The target is plastocyanin from Burkholderiaceae.

Target sequence: MSWHAANLRRRGGPRIGPAWLAGALLASVCFAATVDASASPRTYVVSIEGMRFDPPRLTVHRGDKVVWTNRDPFPHTVSASSHAFDSRSIAANASWTHVVRRSGSYPYLCRFHPTMQGTLTVQ

Starting nanobody sequence: EVQLVESGGGLVQPGRSLTLSCAASGFTDEDVQMGWYRQAPGKQRELVAAINLKFVYKADSVKGRFTISRDNAKNSIYLQMNSLRPEDTALYYCAAFDFHNLFAYWGQGTQVTVSS

Predicted complex (target, then binder):
Amino acid sequence: MSWHAANLRRRGGPRIGPAWLAGALLASVCFAATVDASASPRTYVVSIEGMRFDPPRLTVHRGDKVVWTNRDPFPHTVSASSHAFDSRSIAANASWTHVVRRSGSYPYLCRFHPTMQGTLTVQ
Amino acid sequence: EVQLVESGGGLVQPGRSLTLSCAASGFTDEDVQMGWYRQAPGKQRELVAAINLKFVYKADSVKGRFTISRDNAKNSIYLQMNSLRPEDTALYYCAAFDFHNLFAYWGQGTQVTVSS
């Protein structure tokens, strides 16, 4: 018989008892630690200036954003040799944002100036 | 069809000057962006200078020695190379940039040799 379940638990309402605080705190602490900020996306900036990518090598994690900011008076592209990403033309003083989704090493170049090269590593 | 014709290469002594020319045809865009690249034996091709309607880029390796210029009426660019050094020895390529195909067109190149 459910003689003790429904009425005793609900009549008290949100009364504070040491028992639920202790149990909830132990469980919350364990799982809160596993959902820490290390999974939070970051935003990185790569400057395009002087016909170079700066930094020329960048390591990020899945879910991060990379913003290429063109500070040259020439248009540029950010084009992976694998075709994993292609900005198309980034006009002078414009930016292009890429959200990385797959782990790997992605060499890229500017298609207008093929000696301009960089590498994006995604962990 | 796009054509790029380079000229003006040759053998010169260190400290002397050369002018390279590149005539472009087959472009419909008056704002064609063009440049000079070079490739020495056993090395990767490198950008030397680039020009659009308003701006010039020059590689650090040619600082103050090379000048790129453009004659819009002839659809041509030039590379004035002063104070030439043995390390400037390379095959020099004219390039033009195609924004529609995300591609650079190349000439066949003109040899510059700087040697005693």

All structures and effects reported here are computational predictions, not measurements.

The first variant combines p.Gln33Phe in CDR1 with p.Ile51Phe in CDR2 (numbering is sequential along each chain). Binder Gln33 rests against target Pro75, while Ile51 only grazes target Phe74. The pair is predicted to weaken binding, so the starting design remains the current lead. The variant cannot be placed reliably on the target. The added rings may crowd the Phe74–Pro75 loop, but their effects cannot be separated.

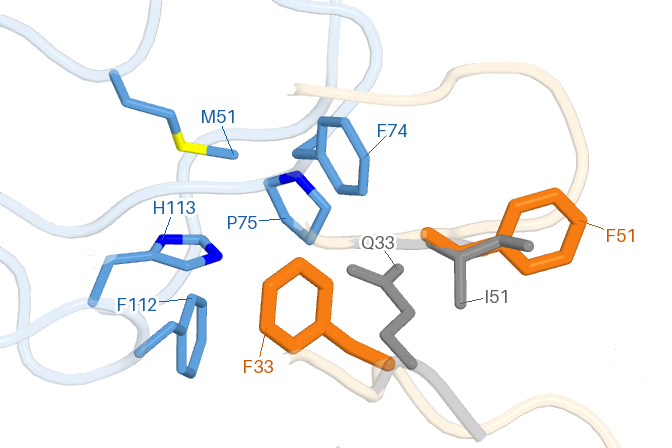
Replacements p.Gln33Phe and p.Ile51Phe are laid onto the earlier pose, with old side chains gray, new ones orange, and target Met51, Phe74, Pro75, Phe112 and His113 blue. Dashes in these pictures mark polar contacts in a single prediction; the text goes by what most predictions agree on, which may be fewer bonds.

Next, p.Asn52Glu is paired with p.Phe97Met. Asn52 in CDR2 hydrogen-bonds to the backbone of target Pro73 and touches Phe74, and Phe97 in CDR3 lies against target Phe112 and His113. Predicted binding is weaker, and no dependable pose emerges. Glutamate cannot donate a hydrogen bond as asparagine does, and methionine lacks an aromatic face, so either could be responsible.

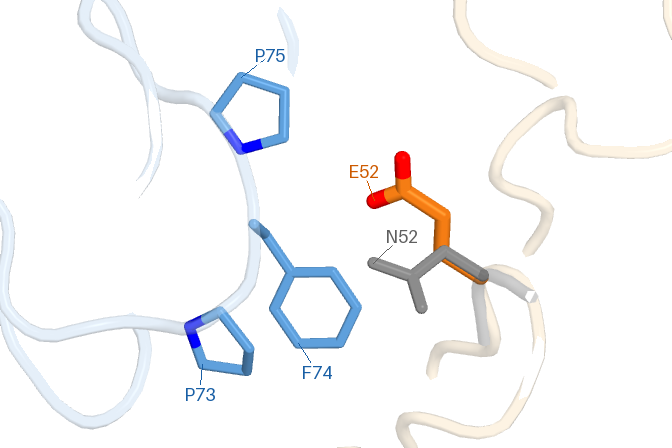
Replacement p.Asn52Glu is shown with target Pro73, Phe74 and Pro75.

The replacement p.Tyr57Leu alters a CDR2 residue whose ring covers target Gly50, Met51 and Phe74. It is predicted to weaken binding. The new contacts are uncertain, but the result suggests that a smaller, branched hydrophobic group is a poor substitute for the flat ring.

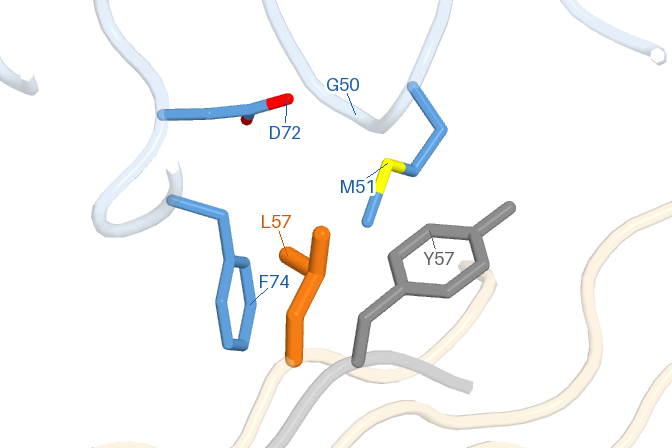
Target Gly50, Met51, Asp72 and Phe74 are drawn around p.Tyr57Leu.

With p.Tyr57Glu, the same ring over target Gly50, Met51 and Phe74 gives way to a carboxylate. Predicted binding is reduced, and the modelled complex is unreliable. A charge would probably be costly to bury against this largely nonpolar patch.

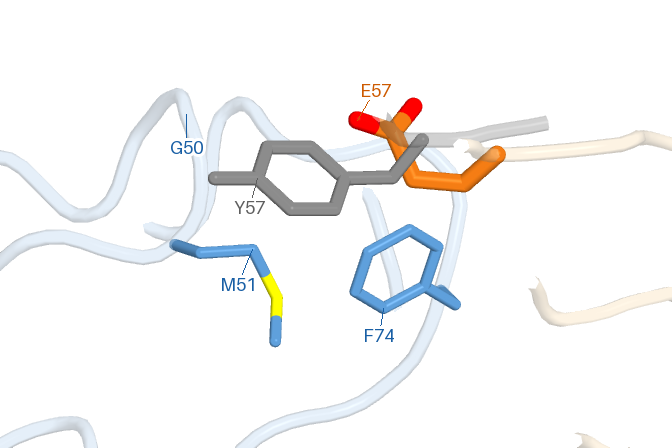
Replacement p.Tyr57Glu appears beside target Gly50, Met51 and Phe74.

In p.Gln33Ile, the binder glutamine that touches target Pro75 is replaced alone. Predicted binding is weaker than for the current lead. With no trustworthy pose to inspect, one can only infer that glutamine's reach or polar amide suits this site better than a branched hydrocarbon.

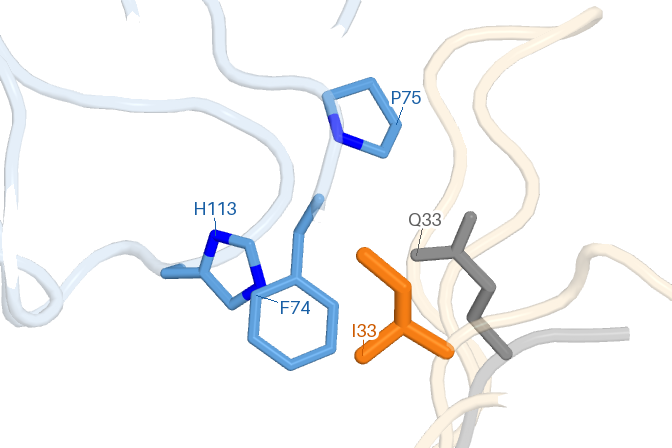
The view of p.Gln33Ile includes target Phe74, Pro75 and His113.

The CDR3 replacement p.Leu102Gln changes a leucine lying against target Arg88, Arg111 and Phe112. Predicted binding is essentially unchanged, and the current lead is kept. Gln102 still meets Arg88 and Phe112 but no longer Arg111, which suggests that this arginine-flanked site tolerates a polar side chain.

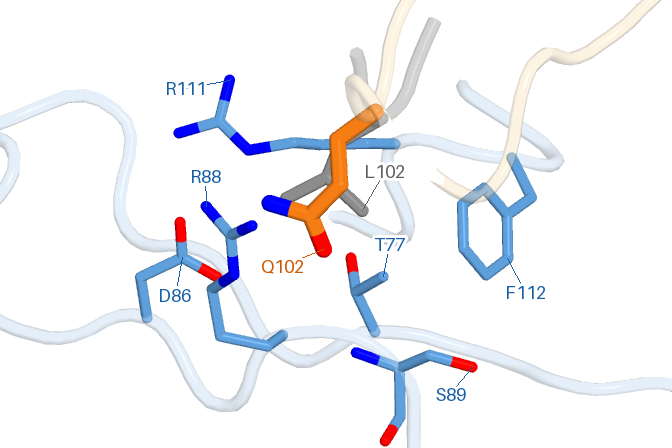
Replacement p.Leu102Gln is shown among target Thr77, Asp86, Arg88, Ser89, Arg111 and Phe112.

Another variant joins p.Ile51Trp and p.Asn52His. Binder Ile51 has only marginal contact with target Phe74, whereas Asn52 sits against that ring and bonds to the target Pro73 backbone. Predicted binding stays about the same, and neither replacement is retained. Trp51 remains peripheral, and His52 exchanges the hydrogen bond for packing against Pro75 as well as Phe74. Elsewhere, binder Phe55 loses contact with target Phe74, and binder Leu102 with target Arg111, so gains and losses may cancel.

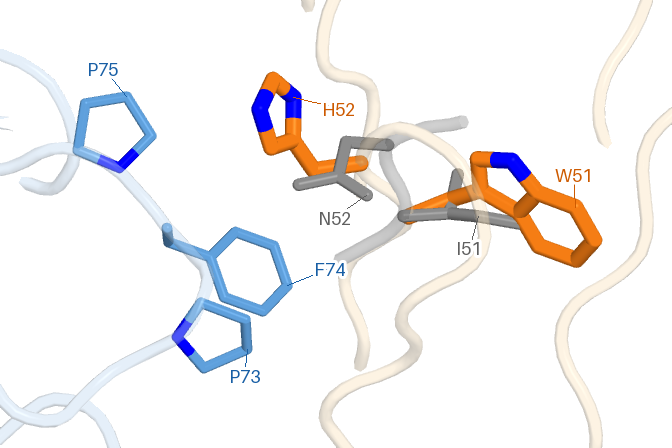
Replacements p.Asn52His and p.Ile51Trp appear with target Pro73, Phe74 and Pro75.

The replacement p.Val56Leu lengthens a CDR2 side chain that scarcely reaches target Phe74. Predicted binding is reduced. The variant has no well-defined pose, and so slight an original contact does not explain the result.

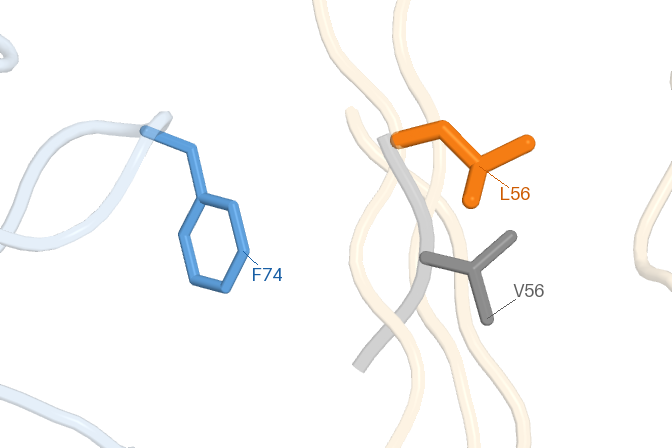
Target Phe74 is drawn with p.Val56Leu.

The next variant adds p.Phe97Lys to p.Gln33Ile, altering the ring on target Phe112 and His113 along with the glutamine on target Pro75. Predicted binding is far weaker, with no reliable placement of the binder. Because p.Gln33Ile alone costs less, the lysine probably adds to the loss, perhaps by putting a charge where aromatic packing is favored.

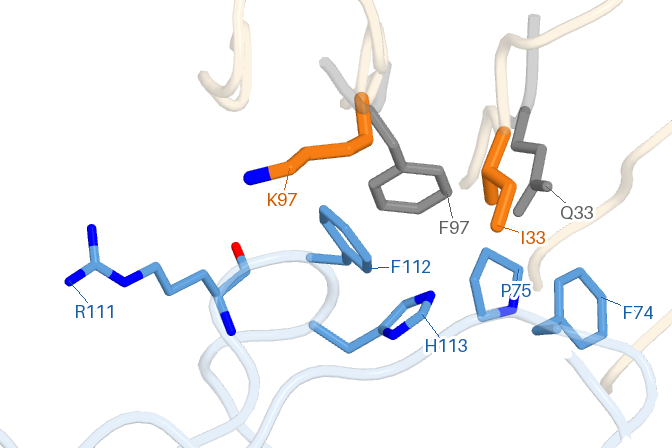
Replacements p.Phe97Lys and p.Gln33Ile are laid onto the earlier pose beside target Phe74, Pro75, Arg111, Phe112 and His113.

Together, p.Gln33Glu and p.Tyr57Glu put acids at the binder positions facing target Pro75 and the patch of Gly50, Met51 and Phe74, respectively. The combination is predicted to weaken binding, and its geometry is uncertain. Since p.Tyr57Glu alone fares similarly, loss of the ring could suffice, leaving the effect of Glu33 unresolved.

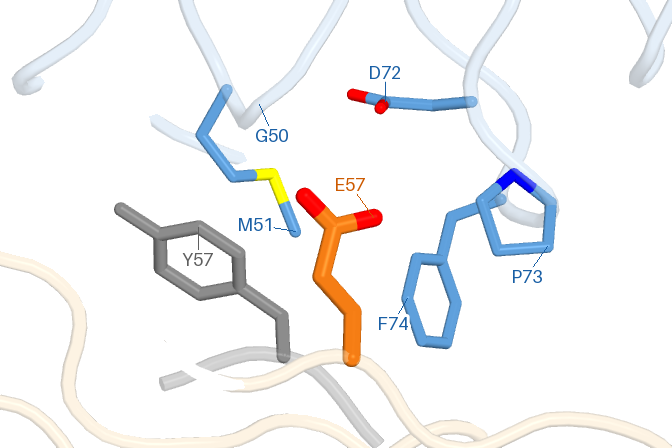
Replacement p.Tyr57Glu is shown with target Gly50, Met51, Asp72, Pro73 and Phe74.

In CDR3, p.Asp98Gln neutralizes a residue that only brushes target Phe112. Predicted binding is improved, and this variant becomes the current lead. Gln98 is just as peripheral, but its neighbor Phe97 gains contact with target Pro114. The benefit may therefore be indirect, arising from a small adjustment of the binder loop.

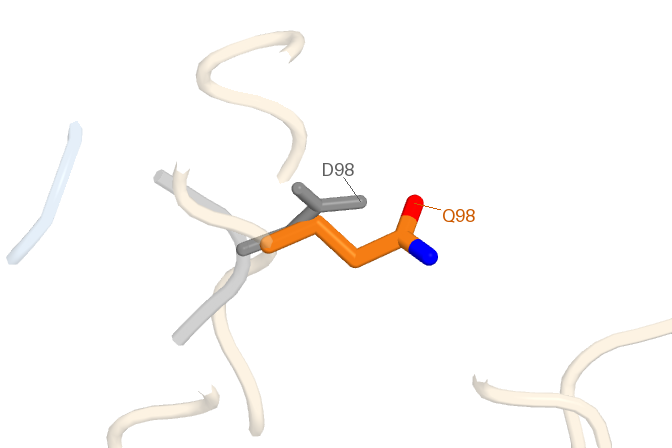
Replacement p.Asp98Gln is shown with no target residue near enough to be drawn.

On this background, p.Asn52Trp is combined with p.Leu102Asp. Binder Asn52 bonds to the target Pro73 backbone and touches Phe74, while Leu102 contacts target Arg88, Arg111 and Phe112. Predicted binding is much stronger, and both replacements join Gln98 in the current lead. Trp52 gives up the hydrogen bond but spreads across Phe74 and Pro75, and Asp102 forms a salt bridge with Arg111. Broader nonpolar packing and charge pairing could each contribute, although this variant isolates neither.

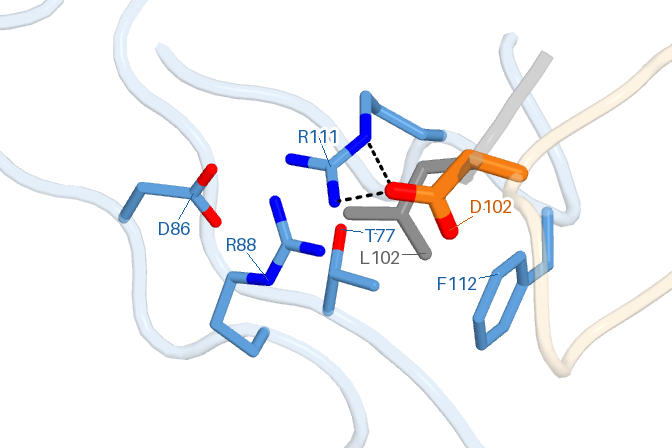
Target Thr77, Asp86, Arg88, Arg111 and Phe112 are drawn around p.Leu102Asp.

The replacement p.Tyr57Asn puts a small amide in place of the ring spanning target Gly50, Met51 and Phe74. Relative to the current lead, predicted binding is sharply reduced. Asn57 keeps Met51 and Phe74 but no longer reaches Gly50. Taken with the leucine and glutamate variants, this points to a need for tyrosine's broad aromatic surface.

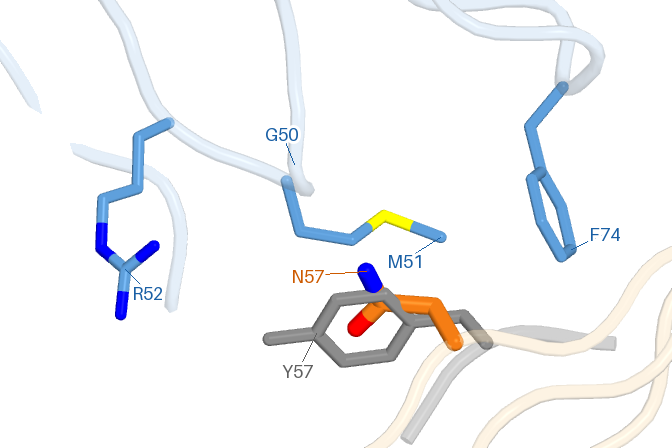
Replacement p.Tyr57Asn appears with target Gly50, Met51, Arg52 and Phe74.

Within CDR3, p.Phe99Ile is made together with p.Asp102Tyr. Binder Phe99 lies on target Pro75 and Phe112, and Asp102 pairs with target Arg111. The two are predicted to strengthen binding and are carried into the current lead. Ile99 keeps the same partners, while Tyr102 trades the salt bridge for packing against target Thr77, Arg88, Arg111 and Phe112 and a hydrogen bond to the Ser89 backbone. Binder Gln33 also shifts contact from target Phe74 to Phe112. Aromatic rings pack well against arginine, making Tyr102 a plausible source of the gain, but Ile99 may share the credit.

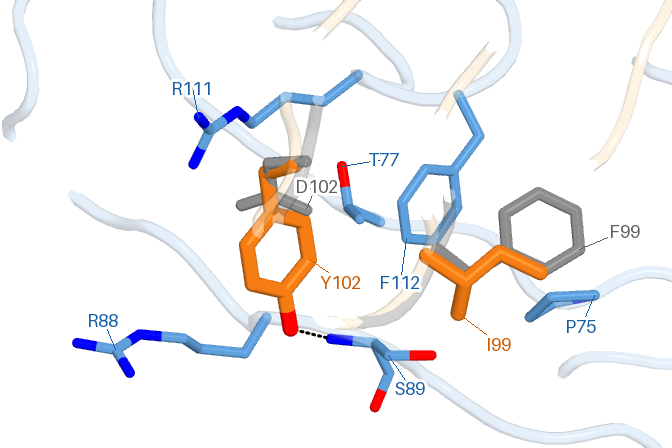
Replacements p.Asp102Tyr and p.Phe99Ile are shown with target Pro75, Thr77, Arg88, Ser89, Arg111 and Phe112.

With p.Phe55Tyr, a hydroxyl is added to the CDR2 ring resting on target Pro73 and Phe74. There is no appreciable change in predicted binding, so the current lead keeps Phe55. Tyr55 touches the same residues, suggesting that the shared ring provides the useful contact.

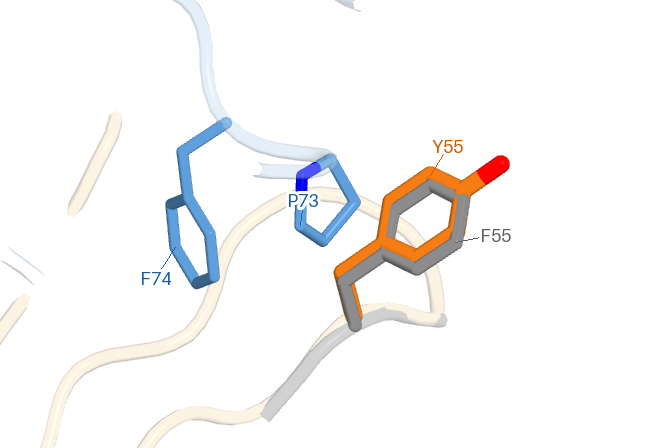
Target Pro73 and Phe74 are drawn beside p.Phe55Tyr.

The replacement p.Trp52Ile exchanges the indole covering target Phe74 and Pro75 for a smaller aliphatic group. It is predicted to weaken binding greatly. Ile52 touches target Phe74 and His113 but not Pro75, and binder Gln33, Ala50 and Tyr57 lose their respective contacts with target Phe112, Phe74 and Gly50. Tryptophan thus appears both to cover the loop and to help seat the surrounding residues.

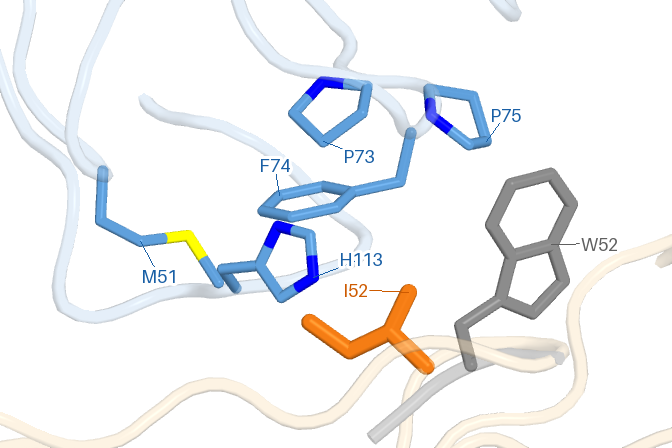
Replacement p.Trp52Ile appears among target Met51, Pro73, Phe74, Pro75 and His113.

The best design of the series carries p.Asn52Trp, p.Asp98Gln, p.Phe99Ile and p.Leu102Tyr. Its predicted binding is far stronger than that of the starting design, and its interface is modelled with confidence.

Final nanobody sequence: EVQLVESGGGLVQPGRSLTLSCAASGFTDEDVQMGWYRQAPGKQRELVAAIWLKFVYKADSVKGRFTISRDNAKNSIYLQMNSLRPEDTALYYCAAFQIHNYFAYWGQGTQVTVSS

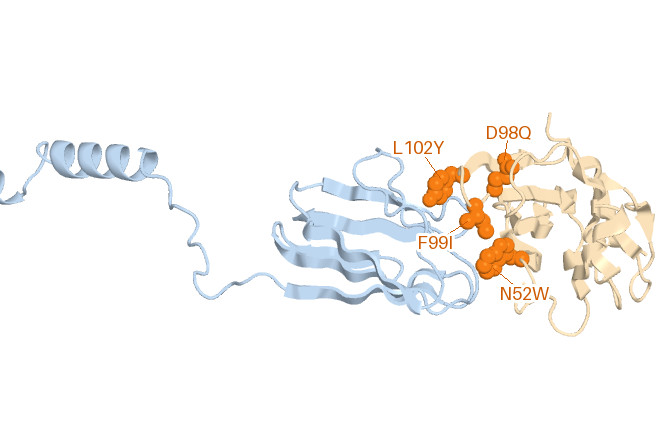
The whole final complex is shown with the target pale blue, the binder pale orange, and side chains that differ from the start as orange spheres.

The predictions favor a binder that covers the target's loops around Phe74, Pro75 and Phe112 with broad, mostly aromatic side chains. The clearest preferences are for tryptophan at binder position 52 and tyrosine at 57, flanking target Phe74, while either phenylalanine or tyrosine serves at 55. In CDR3, glutamine is favored over aspartate at 98. Paired replacements also support Phe97 against target Phe112 and Pro114, a hydrophobic residue at 99, and tyrosine at the otherwise tolerant position 102, beside target Arg88 and Arg111.

Binder Gln33, which hydrogen-bonds to target His113 in the final model, is worth retaining. Framework Tyr37, Leu47 and Trp106 contact target Thr115, Met51 and Pro114, respectively, although no variant tests them. The predictions argue against smaller or acidic side chains at binder position 57, isoleucine at 33 or 52, leucine at 56 and, probably, lysine at 97.